# Reading the interface of a Competence protein A minibinder

A tryptophan on a loop near the C-terminus of Competence protein A, from Pasteurellaceae, marks the site studied here, which also takes in strands and a helix with exposed hydrophobic side chains.

The target sequence: MGKFFQFRTTPQLKPIQVGFFWQENTACIVYFEQEQPHTFYFSSKVEADSFLQQFPFNYQLIQGISHQHIWRKTLILPELHSHLKQAEQIIRVLKQSLPLALSEVNIDYHITPLAESHLCQLNLYALRKSNSFDPTAILDCELYCLLRAVGFLTKITETQILEHSFHIQDKFIHFQNQRIIVEKQNNSTKPIIEVDGLPQAQHFPHFYPYLIALGASLWNGKVSI

The starting 63-residue minibinder: VLRHHFNRFRFSEDFARELVRFFLREFAEESPEERFQIFATFVRGRVSERLFRFFIDLWDEER

In silico complex, binder last:
């Protein structure tokens, strides 16, 4: 049994999700193969790129992106009931709001109905395109990667993630009104998870890049983390 | 594509055609290459790779 790949019912061979994060002088790659995690560190982006060019599996790269590079805008609008009307409104707001041509940015959005009203909250995100991003990569926010990774390591649910504050590298991170808030002081009454105090931290030479790459590798385009 | 935003399009051919026509009109004063890049960026990651190809085929048909 262990000698046969048991992925057949069919070969809709799903690519392995490879999480990548580069910060300062450290790149980290994380992926799961047969539910086993694999972690690699590189001191240059060139070395990480060489590793990926020789990667023996079909894969999808997910690259963690610094939250400071992401432009954000939040609007409260009348509820939009069709995907077409949503797309139209999003594009018009982006054209009016960004100082860049839309061909120069990666975009994303999230729409949330506001209870007991005919309103919705539109969250817009934009990131300037860069030659440093692999053109085939899915680009994922550093902070969401972090929270996803912590949720995975601590085995807590998405609801529980929303109800905690996370202390890492002298910052406190929590959700408020469906936004990630980053602060230098603990201004939240939520219970705190000490991320640098997790037992797993001692097993990795660079825990933070590992967390972001792990979270990226766990990216899921579906409704849940 | 940013993390937790799961607003994948519910596919219908009519929606896809109307979306393509909207981008073609909205960015009519841009170069053909820029129009396509804006459209492709908006759609990529919100649909499967197979559906992305379908949107690209519609784009070529409608332009």
């Amino acid at each position: 049994m262990g000698k046969f790949f048991q992925f057949r019912t069919t070969p809709q061979l799903k690519p392995i999700q490879v999480g990548f994060f580069w910060q300062e002088n450290t790149a980290c790659i994380v992926y799961f193969e047969q539910e086993q995690p694999h972690t690699f560190y590189f001191s240059s982006k060139v070395e990480a790129d060489s590793f990926l060019q020789q990667f023996p599996f079909n894969y999808q790269l997910i690259q963690g992106i610094s939250h400071q590079h992401i432009w954000r805008k939040t609007l409260i609008l009348p509820e939009l009931h069709s995907h077409l009307k949503q797309a139209e409104q999003i594009i018009r707001v982006l054209k009016q709001s960004l100082p860049l041509a839309l061909s120069e940015v990666n975009i994303d959005y999230h729409i949330t109905p506001l209870a007991e009203s005919h309103l919705c909250q539109l969250n817009l995100y934009a990131l300037r395109k860069s030659n440093s991003f692999d053109p085939t990569a899915i680009l994922d926010c550093e902070l969401y990667c972090l929270l996803r990774a912590v949720g995975f390591l601590t085995k807590i649910t998405e609801t529980q993630i929303l109800e905690h504050s996370f202390h890492i590298q002298d910052k406190f991170i929590h959700f408020q009104n469906q936004r990630i808030i980053v602060e230098k002081q603990n201004n939240s009454t939520k219970p705190i998870i000490e991320v640098d105090g997790l037992p797993q931290a001692q097993h990795f030479p660079h825990f933070y890049p590992y967390l972001i790459a792990l979270g990226a590798s766990l990216w899921n385009g579906k409704v849940s983390i | 594509v940013l993390r937790h935003h799961f607003n994948r399009f519910r596919f219908s051919e009519d929606f896809a055609r109307e979306l393509v026509r909207f981008f073609l009109r909205e960015f009519a004063e841009e170069s053909p290459e820029e129009r396509f890049q804006i459209f492709a960026t908006f759609v990529r990651g919100r649909v499967s790779e197979r559906l992305f190809r379908f949107f690209i085929d519609l784009w070529d048909e409608e332009r």

The binder meets the site mainly through its N-terminal loop and two helices. Every structure and binding effect here is a computed estimate, and none is measured. Each mutant carries one or more swaps in the parent, meaning the best binder so far. Residues belong to the binder unless marked as the target's.

## Phe15 to Glu

Does Phe15 to Glu make a weaker binder? No, it is predicted to be far stronger.

On the first helix, Phe15 lies against target His83 and Leu84, whereas Glu keeps only the leucine contact. The binder shifts, bringing Phe9 to target Ala87 and Tyr109, and Phe11 to target His83, although Phe42 and Arg46 slip off that tyrosine. Removing the ring may give the neighboring loop room to settle. This mutant becomes the parent.

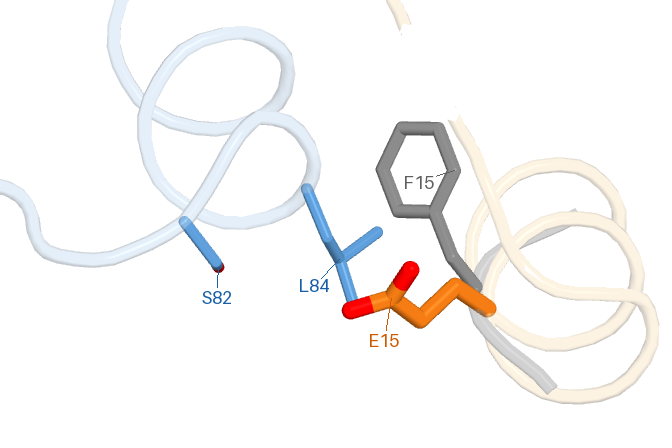
Phe15 to Glu near target Ser82 and Leu84, with the old binder laid onto the new pose, the old side chain gray, the new one orange and target residues blue. Dashes in these pictures mark polar contacts in a single prediction; some don't hold up in repeat predictions, and the text doesn't count them.

## Arg10 to Asn, Phe22 to Leu, Glu34 to Asp

Would you expect these swaps to loosen the binder's hold? Yes, the modelled hold loosens greatly.

Position 10 keeps its backbone hydrogen bond to target His83. Leu22 still meets target Glu88 and Ile91 but misses Arg92, and Asp34 touches target Ser103 without the former hydrogen bond. Shorter side chains on both helices may cost reach, but the pose also moves and no swap is isolated. The parent stays.

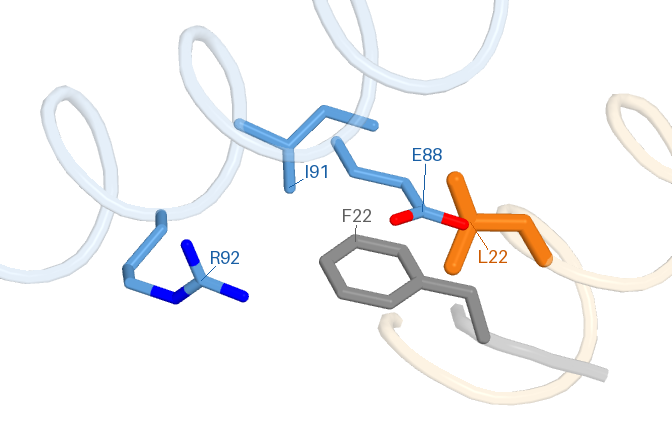
Phe22 to Leu beside target Glu88, Ile91 and Arg92.

## Phe6 to Asp

Does Phe6 to Asp help or hurt? Neither, as predicted binding is about the same.

Neither residue has a steady target partner at this loop position, which probably explains why so large a chemical change matters so little in this pose. The swap is not kept.

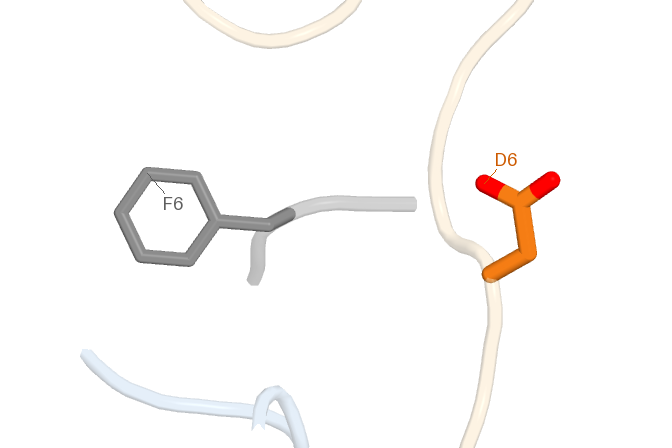
Phe6 to Asp, with the old binder laid onto the new pose and no target residue near enough to draw.

## Leu2 to Ala, Phe9 to Leu, Phe42 to Asn

Can this triple mutant out-bind the parent? No, it is predicted to fall far short.

Leu2 rests against target Asp108, Tyr125 and Leu127, while Ala offers only a backbone hydrogen bond to the aspartate. Leu9 keeps target His83 but loses Ala87 and Tyr109. On the second helix, Phe42 covers target Ala87, Ile91 and Ile107, of which polar Asn only grazes the last. Lost hydrophobic burial is a plausible shared cause, and the parent stands.

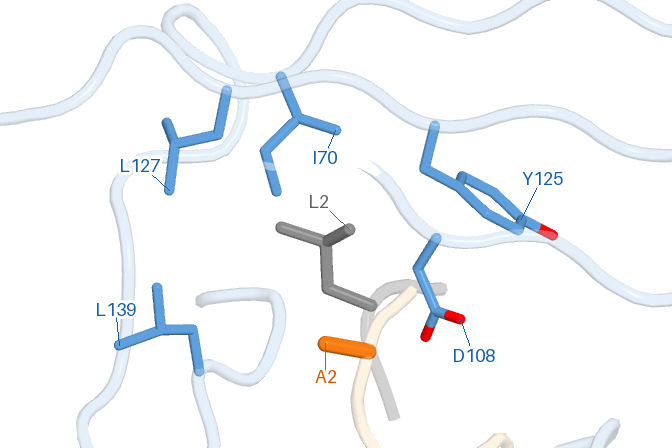
Leu2 to Ala among target Asp108, Tyr125, Leu127 and Leu139.

## Val1 to Met, His4 to Leu, Phe6 to Asp

Might these three swaps weaken binding? No, the prediction is for stronger binding.

The pose shifts, and Met1 trades valine's contacts with target Tyr125 and Tyr144 for backbone hydrogen bonds with target Ala137 and Leu139. Where His4 hardly engages, Leu nestles among target Tyr125, Asp140, Cys141 and Tyr144. Asp6 now meets target Trp219 and bonds through its backbone to target Gly221.

Backbone pairing and a buried leucine probably secure the loop, though no swap can take sole credit. All three carry forward.

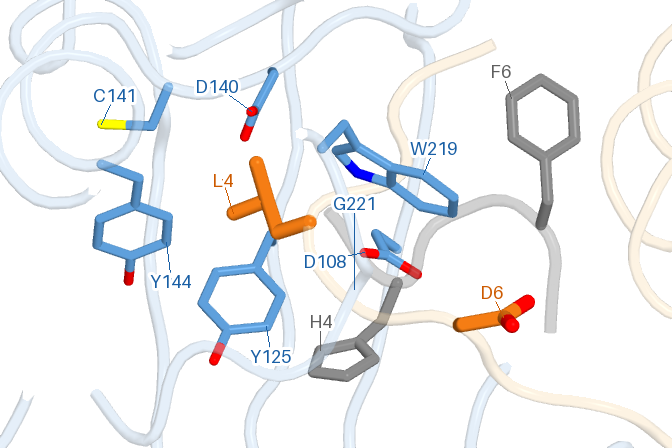
His4 to Leu and Phe6 to Asp with target Asp108, Tyr125, Cys141, Tyr144, Trp219 and Gly221.

## Leu4 to Arg, Phe36 to Gln, Ile38 to Leu

Should this combination loosen the grip? Yes, the computed grip is much looser.

Arg4 loses all of leucine's steady contacts, and the hydrogen bond between Met1 and target Ala137 goes as the binder moves. Position 36 stays out of contact, and Leu38 preserves the contacts with target Leu102 and Ser103. A long, charged side chain in a largely hydrophobic niche is the likeliest culprit, though it is not tested alone. None is kept.

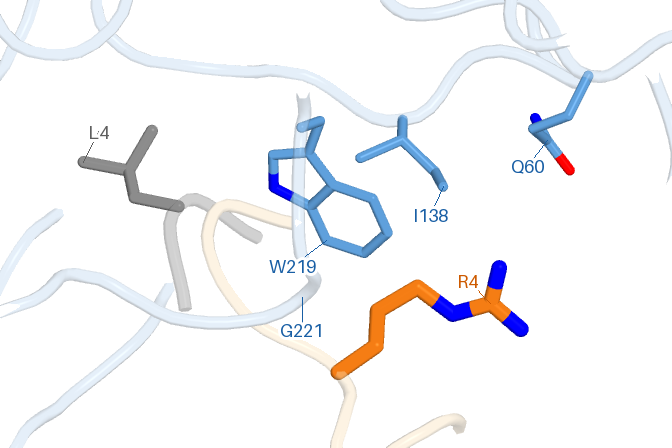
Leu4 to Arg, with the old binder laid onto the new pose, near target Gln60, Ile138, Trp219 and Gly221.

## Gln37 to Glu

Is Gln37 to Glu a help or a hindrance? Neither, according to the prediction.

On the second helix, Gln37 only brushes target Lys129, while Glu forms a salt bridge with it. Such a pair may do little more than repay the cost of shedding water. The parent keeps Gln37.

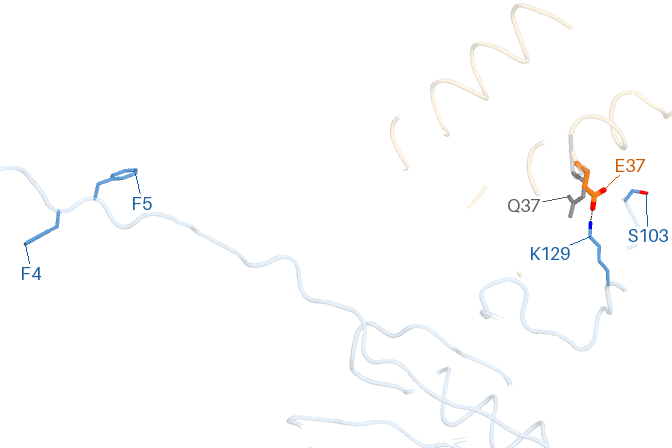
Gln37 to Glu near target Ser103 and Lys129.

## Phe9 to Glu

Can Phe9 to Glu beat the parent? No, its predicted binding is weaker.

The ring spans target His83, Ala87 and Tyr109, but Glu reaches only the histidine. New contacts between Asn7 and target His110 apparently do not compensate. A carboxylate seems poorly suited to this partly nonpolar patch, and the swap is dropped.

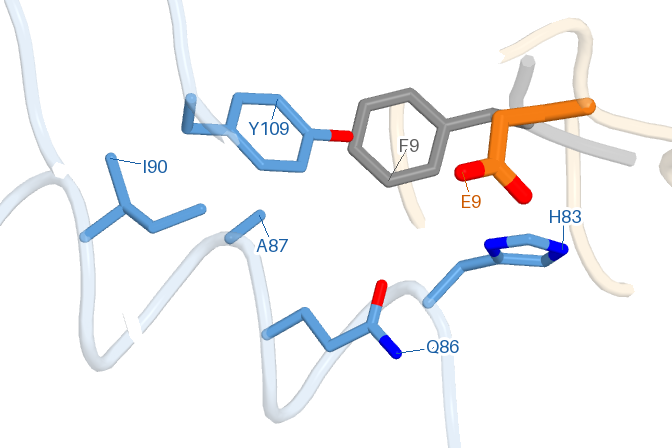
Phe9 to Glu beside target His83, Ala87 and Tyr109.

## His5 to Phe, Gln37 to Glu, Val43 to Leu

Do these swaps make a weaker binder? No, just a roughly equivalent one in the prediction.

Phe5 adds contacts with target Tyr109 and Val223 but gives up histidine's hydrogen bond to target Tyr125. Glu37 again pairs with target Lys129, and position 43 has no steady partner either way. Gains and losses may cancel, and the parent is unchanged.

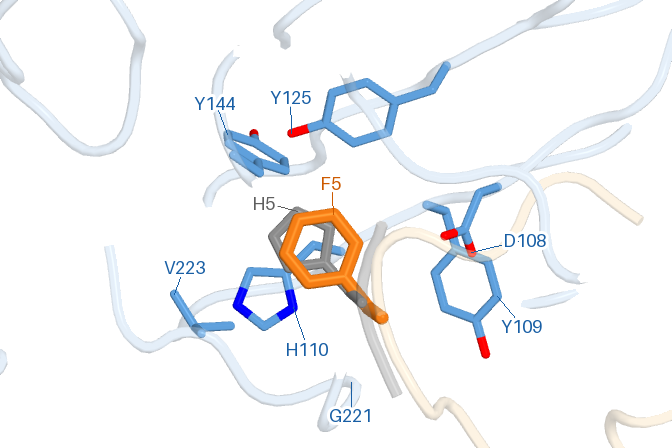
His5 to Phe among target Asp108, Tyr109, His110, Tyr125 and Val223.

## Arg3 to Lys, Phe9 to Asp, Phe42 to Ile

Would you expect this trio to loosen the hold? Yes, the predicted hold weakens sharply.

Arg3 makes backbone hydrogen bonds with target Leu139 and Trp219, whereas Lys merely skims the tryptophan. Asp9 retains only a faint contact with target Tyr109. Ile42 keeps target Ile91 but loses Ala87, Ile90 and Ile107. Several anchors seem to weaken together as the pose shifts, so the blame cannot be divided. The parent remains.

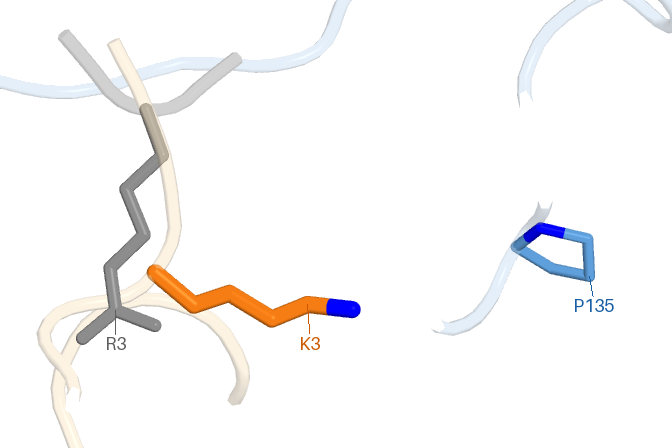
Arg3 to Lys near target Pro135, with the old binder laid onto the new pose.

## Phe23 to Ser

Does Phe23 to Ser help or hurt? Neither, with modelled binding about level.

Serine nearly abandons the ring's contact with target Ile91, while Phe11 and Leu19 gain contacts with target Ala87. This first-helix ring may be dispensable because Phe22 and Phe42 also cover the isoleucine. Phe23 stays in the parent.

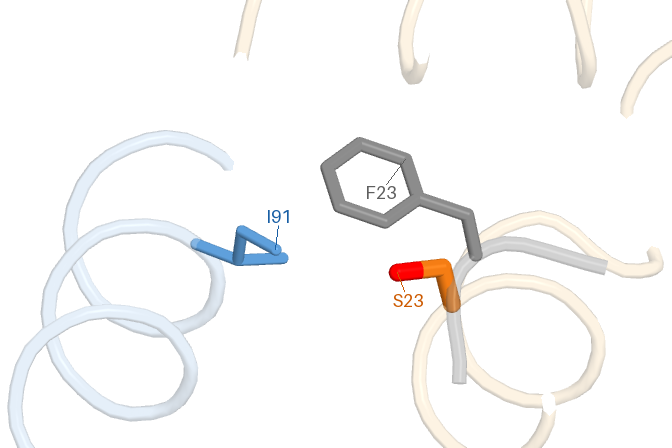
Phe23 to Ser beside target Ile91.

## Leu4 to Lys, Phe22 to Val, Glu26 to Asp

Can this mutant bind more tightly than the parent? No, it is computed to lag far behind.

Lys4 leaves the leucine's niche, and Val22 loses target Ile91 and Arg92. Asp26 keeps a backbone hydrogen bond to target Lys95 but loses the salt bridge. The pattern again suggests that position 4 dislikes positive charge and position 22 needs bulk, although the effects are entangled. All three are discarded.

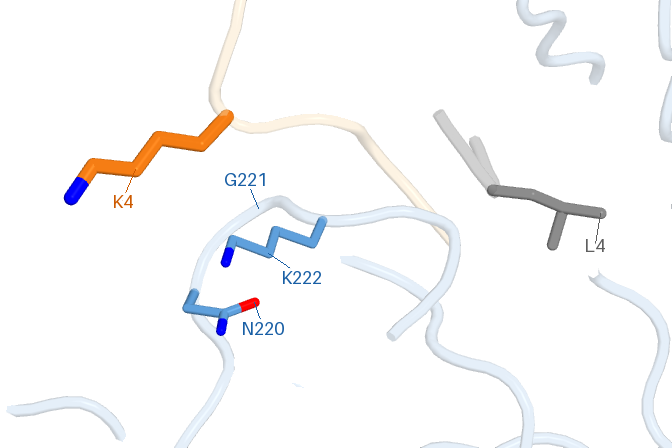
Leu4 to Lys, with the old binder laid onto the new pose, near target Asn220, Gly221 and Lys222.

## Phe9 to Leu

Does Phe9 to Leu, on its own, weaken the binder? No, it strengthens predicted binding.

Leu9 keeps target His83 and gives up Ala87 and Tyr109. Nearby, His5 gains a hydrogen bond to target His110, and Asn7 gains one to target Asp108. Glu9 has the same lone partner yet fares worse, so a smaller side chain may let the loop settle only if it stays nonpolar.

The earlier loss with Leu9 therefore probably reflects its companion swaps or its different parent. This mutant becomes the parent.

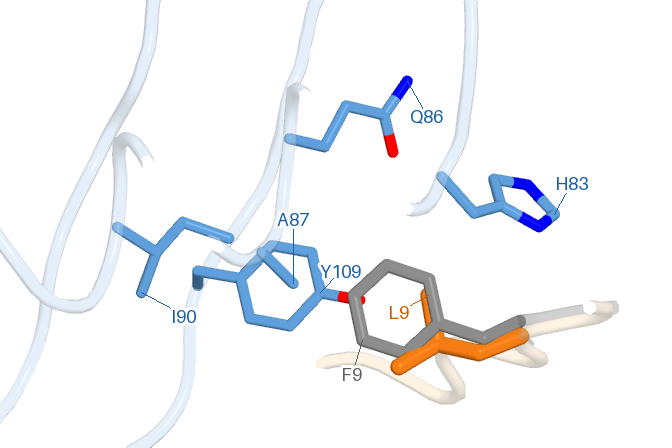
Phe9 to Leu beside target His83, Ala87 and Tyr109.

## Glu15 to Phe

Would you expect Glu15 to Phe to slacken the hold? Yes, the modelled hold is far weaker.

The ring regains target His83 alongside Leu84, but Phe11 loses both, and Phe22 loses target Arg92. This mirrors the first mutant and suggests that Phe15 competes with Phe11 for the same surface. Glu15 stays.

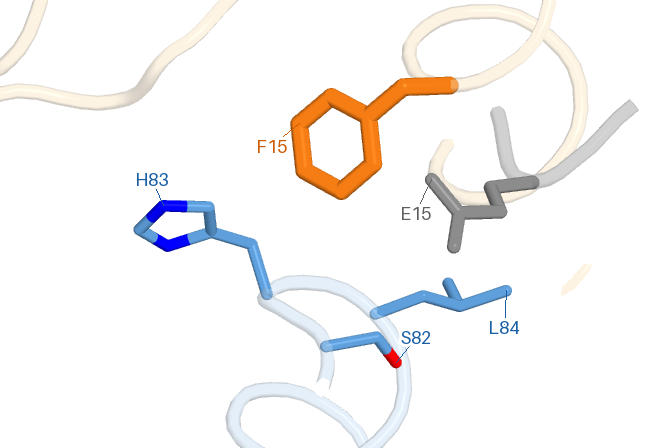
Glu15 to Phe near target Ser82, His83 and Leu84.

## Arg10 to Leu

Does Arg10 to Leu help or harm? Neither, as expected binding is much the same.

Leucine adds some contact with target His83, and the hydrogen bond to that residue persists. The bond uses the binder's backbone, which probably explains why Arg, Asn and Leu all supply it. The parent keeps Arg10.

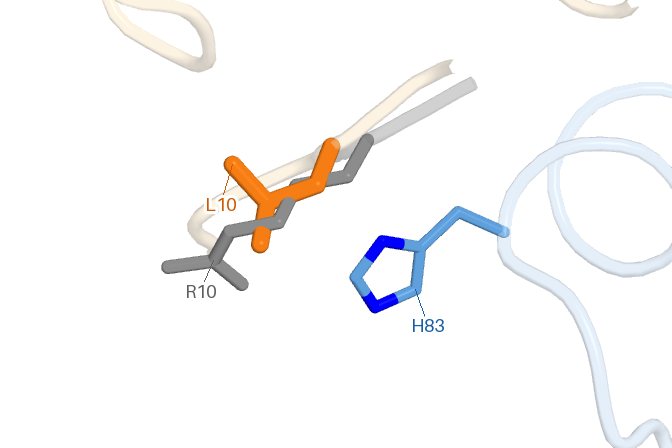
Arg10 to Leu beside target His83.

## What the target wants from a binder

The best design combines Val1 to Met, His4 to Leu, Phe6 to Asp, Phe9 to Leu and Phe15 to Glu. It is predicted to bind far better than the start, with a confidently modelled interface.

Its sequence: MLRLHDNRLRFSEDEARELVRFFLREFAEESPEERFQIFATFVRGRVSERLFRFFIDLWDEER

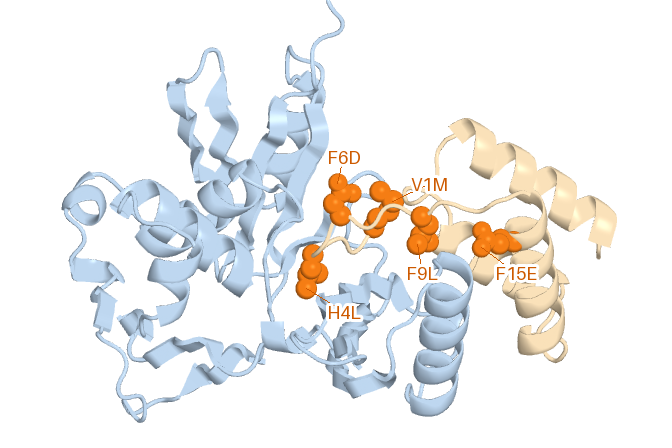
The final complex, with the target pale blue, the binder pale orange and side chains that differ from the start as orange spheres.

The predictions favor an N-terminal loop fastened to the target's strands by backbone hydrogen bonds from positions 1 and 3, with leucines at 2 and 4 as hydrophobic anchors. Polar His5 and Asn7 add hydrogen bonds. Near target His83 and Leu84, single swaps give the clearest evidence, favoring Leu over Phe or Glu at position 9 and Glu over Phe at 15.

On the helices, the predictions favor keeping the rings of Phe22 and Phe42 around target Ile91, and Glu26 within reach of target Lys95, though this evidence comes from combined swaps. Positions 10, 23 and 37 tolerate the changes tried. The predictions argue against negative charge at 9 and a bulky ring at 15 and, less certainly, against positive charge at 4 or smaller side chains at 2, 22 and 42.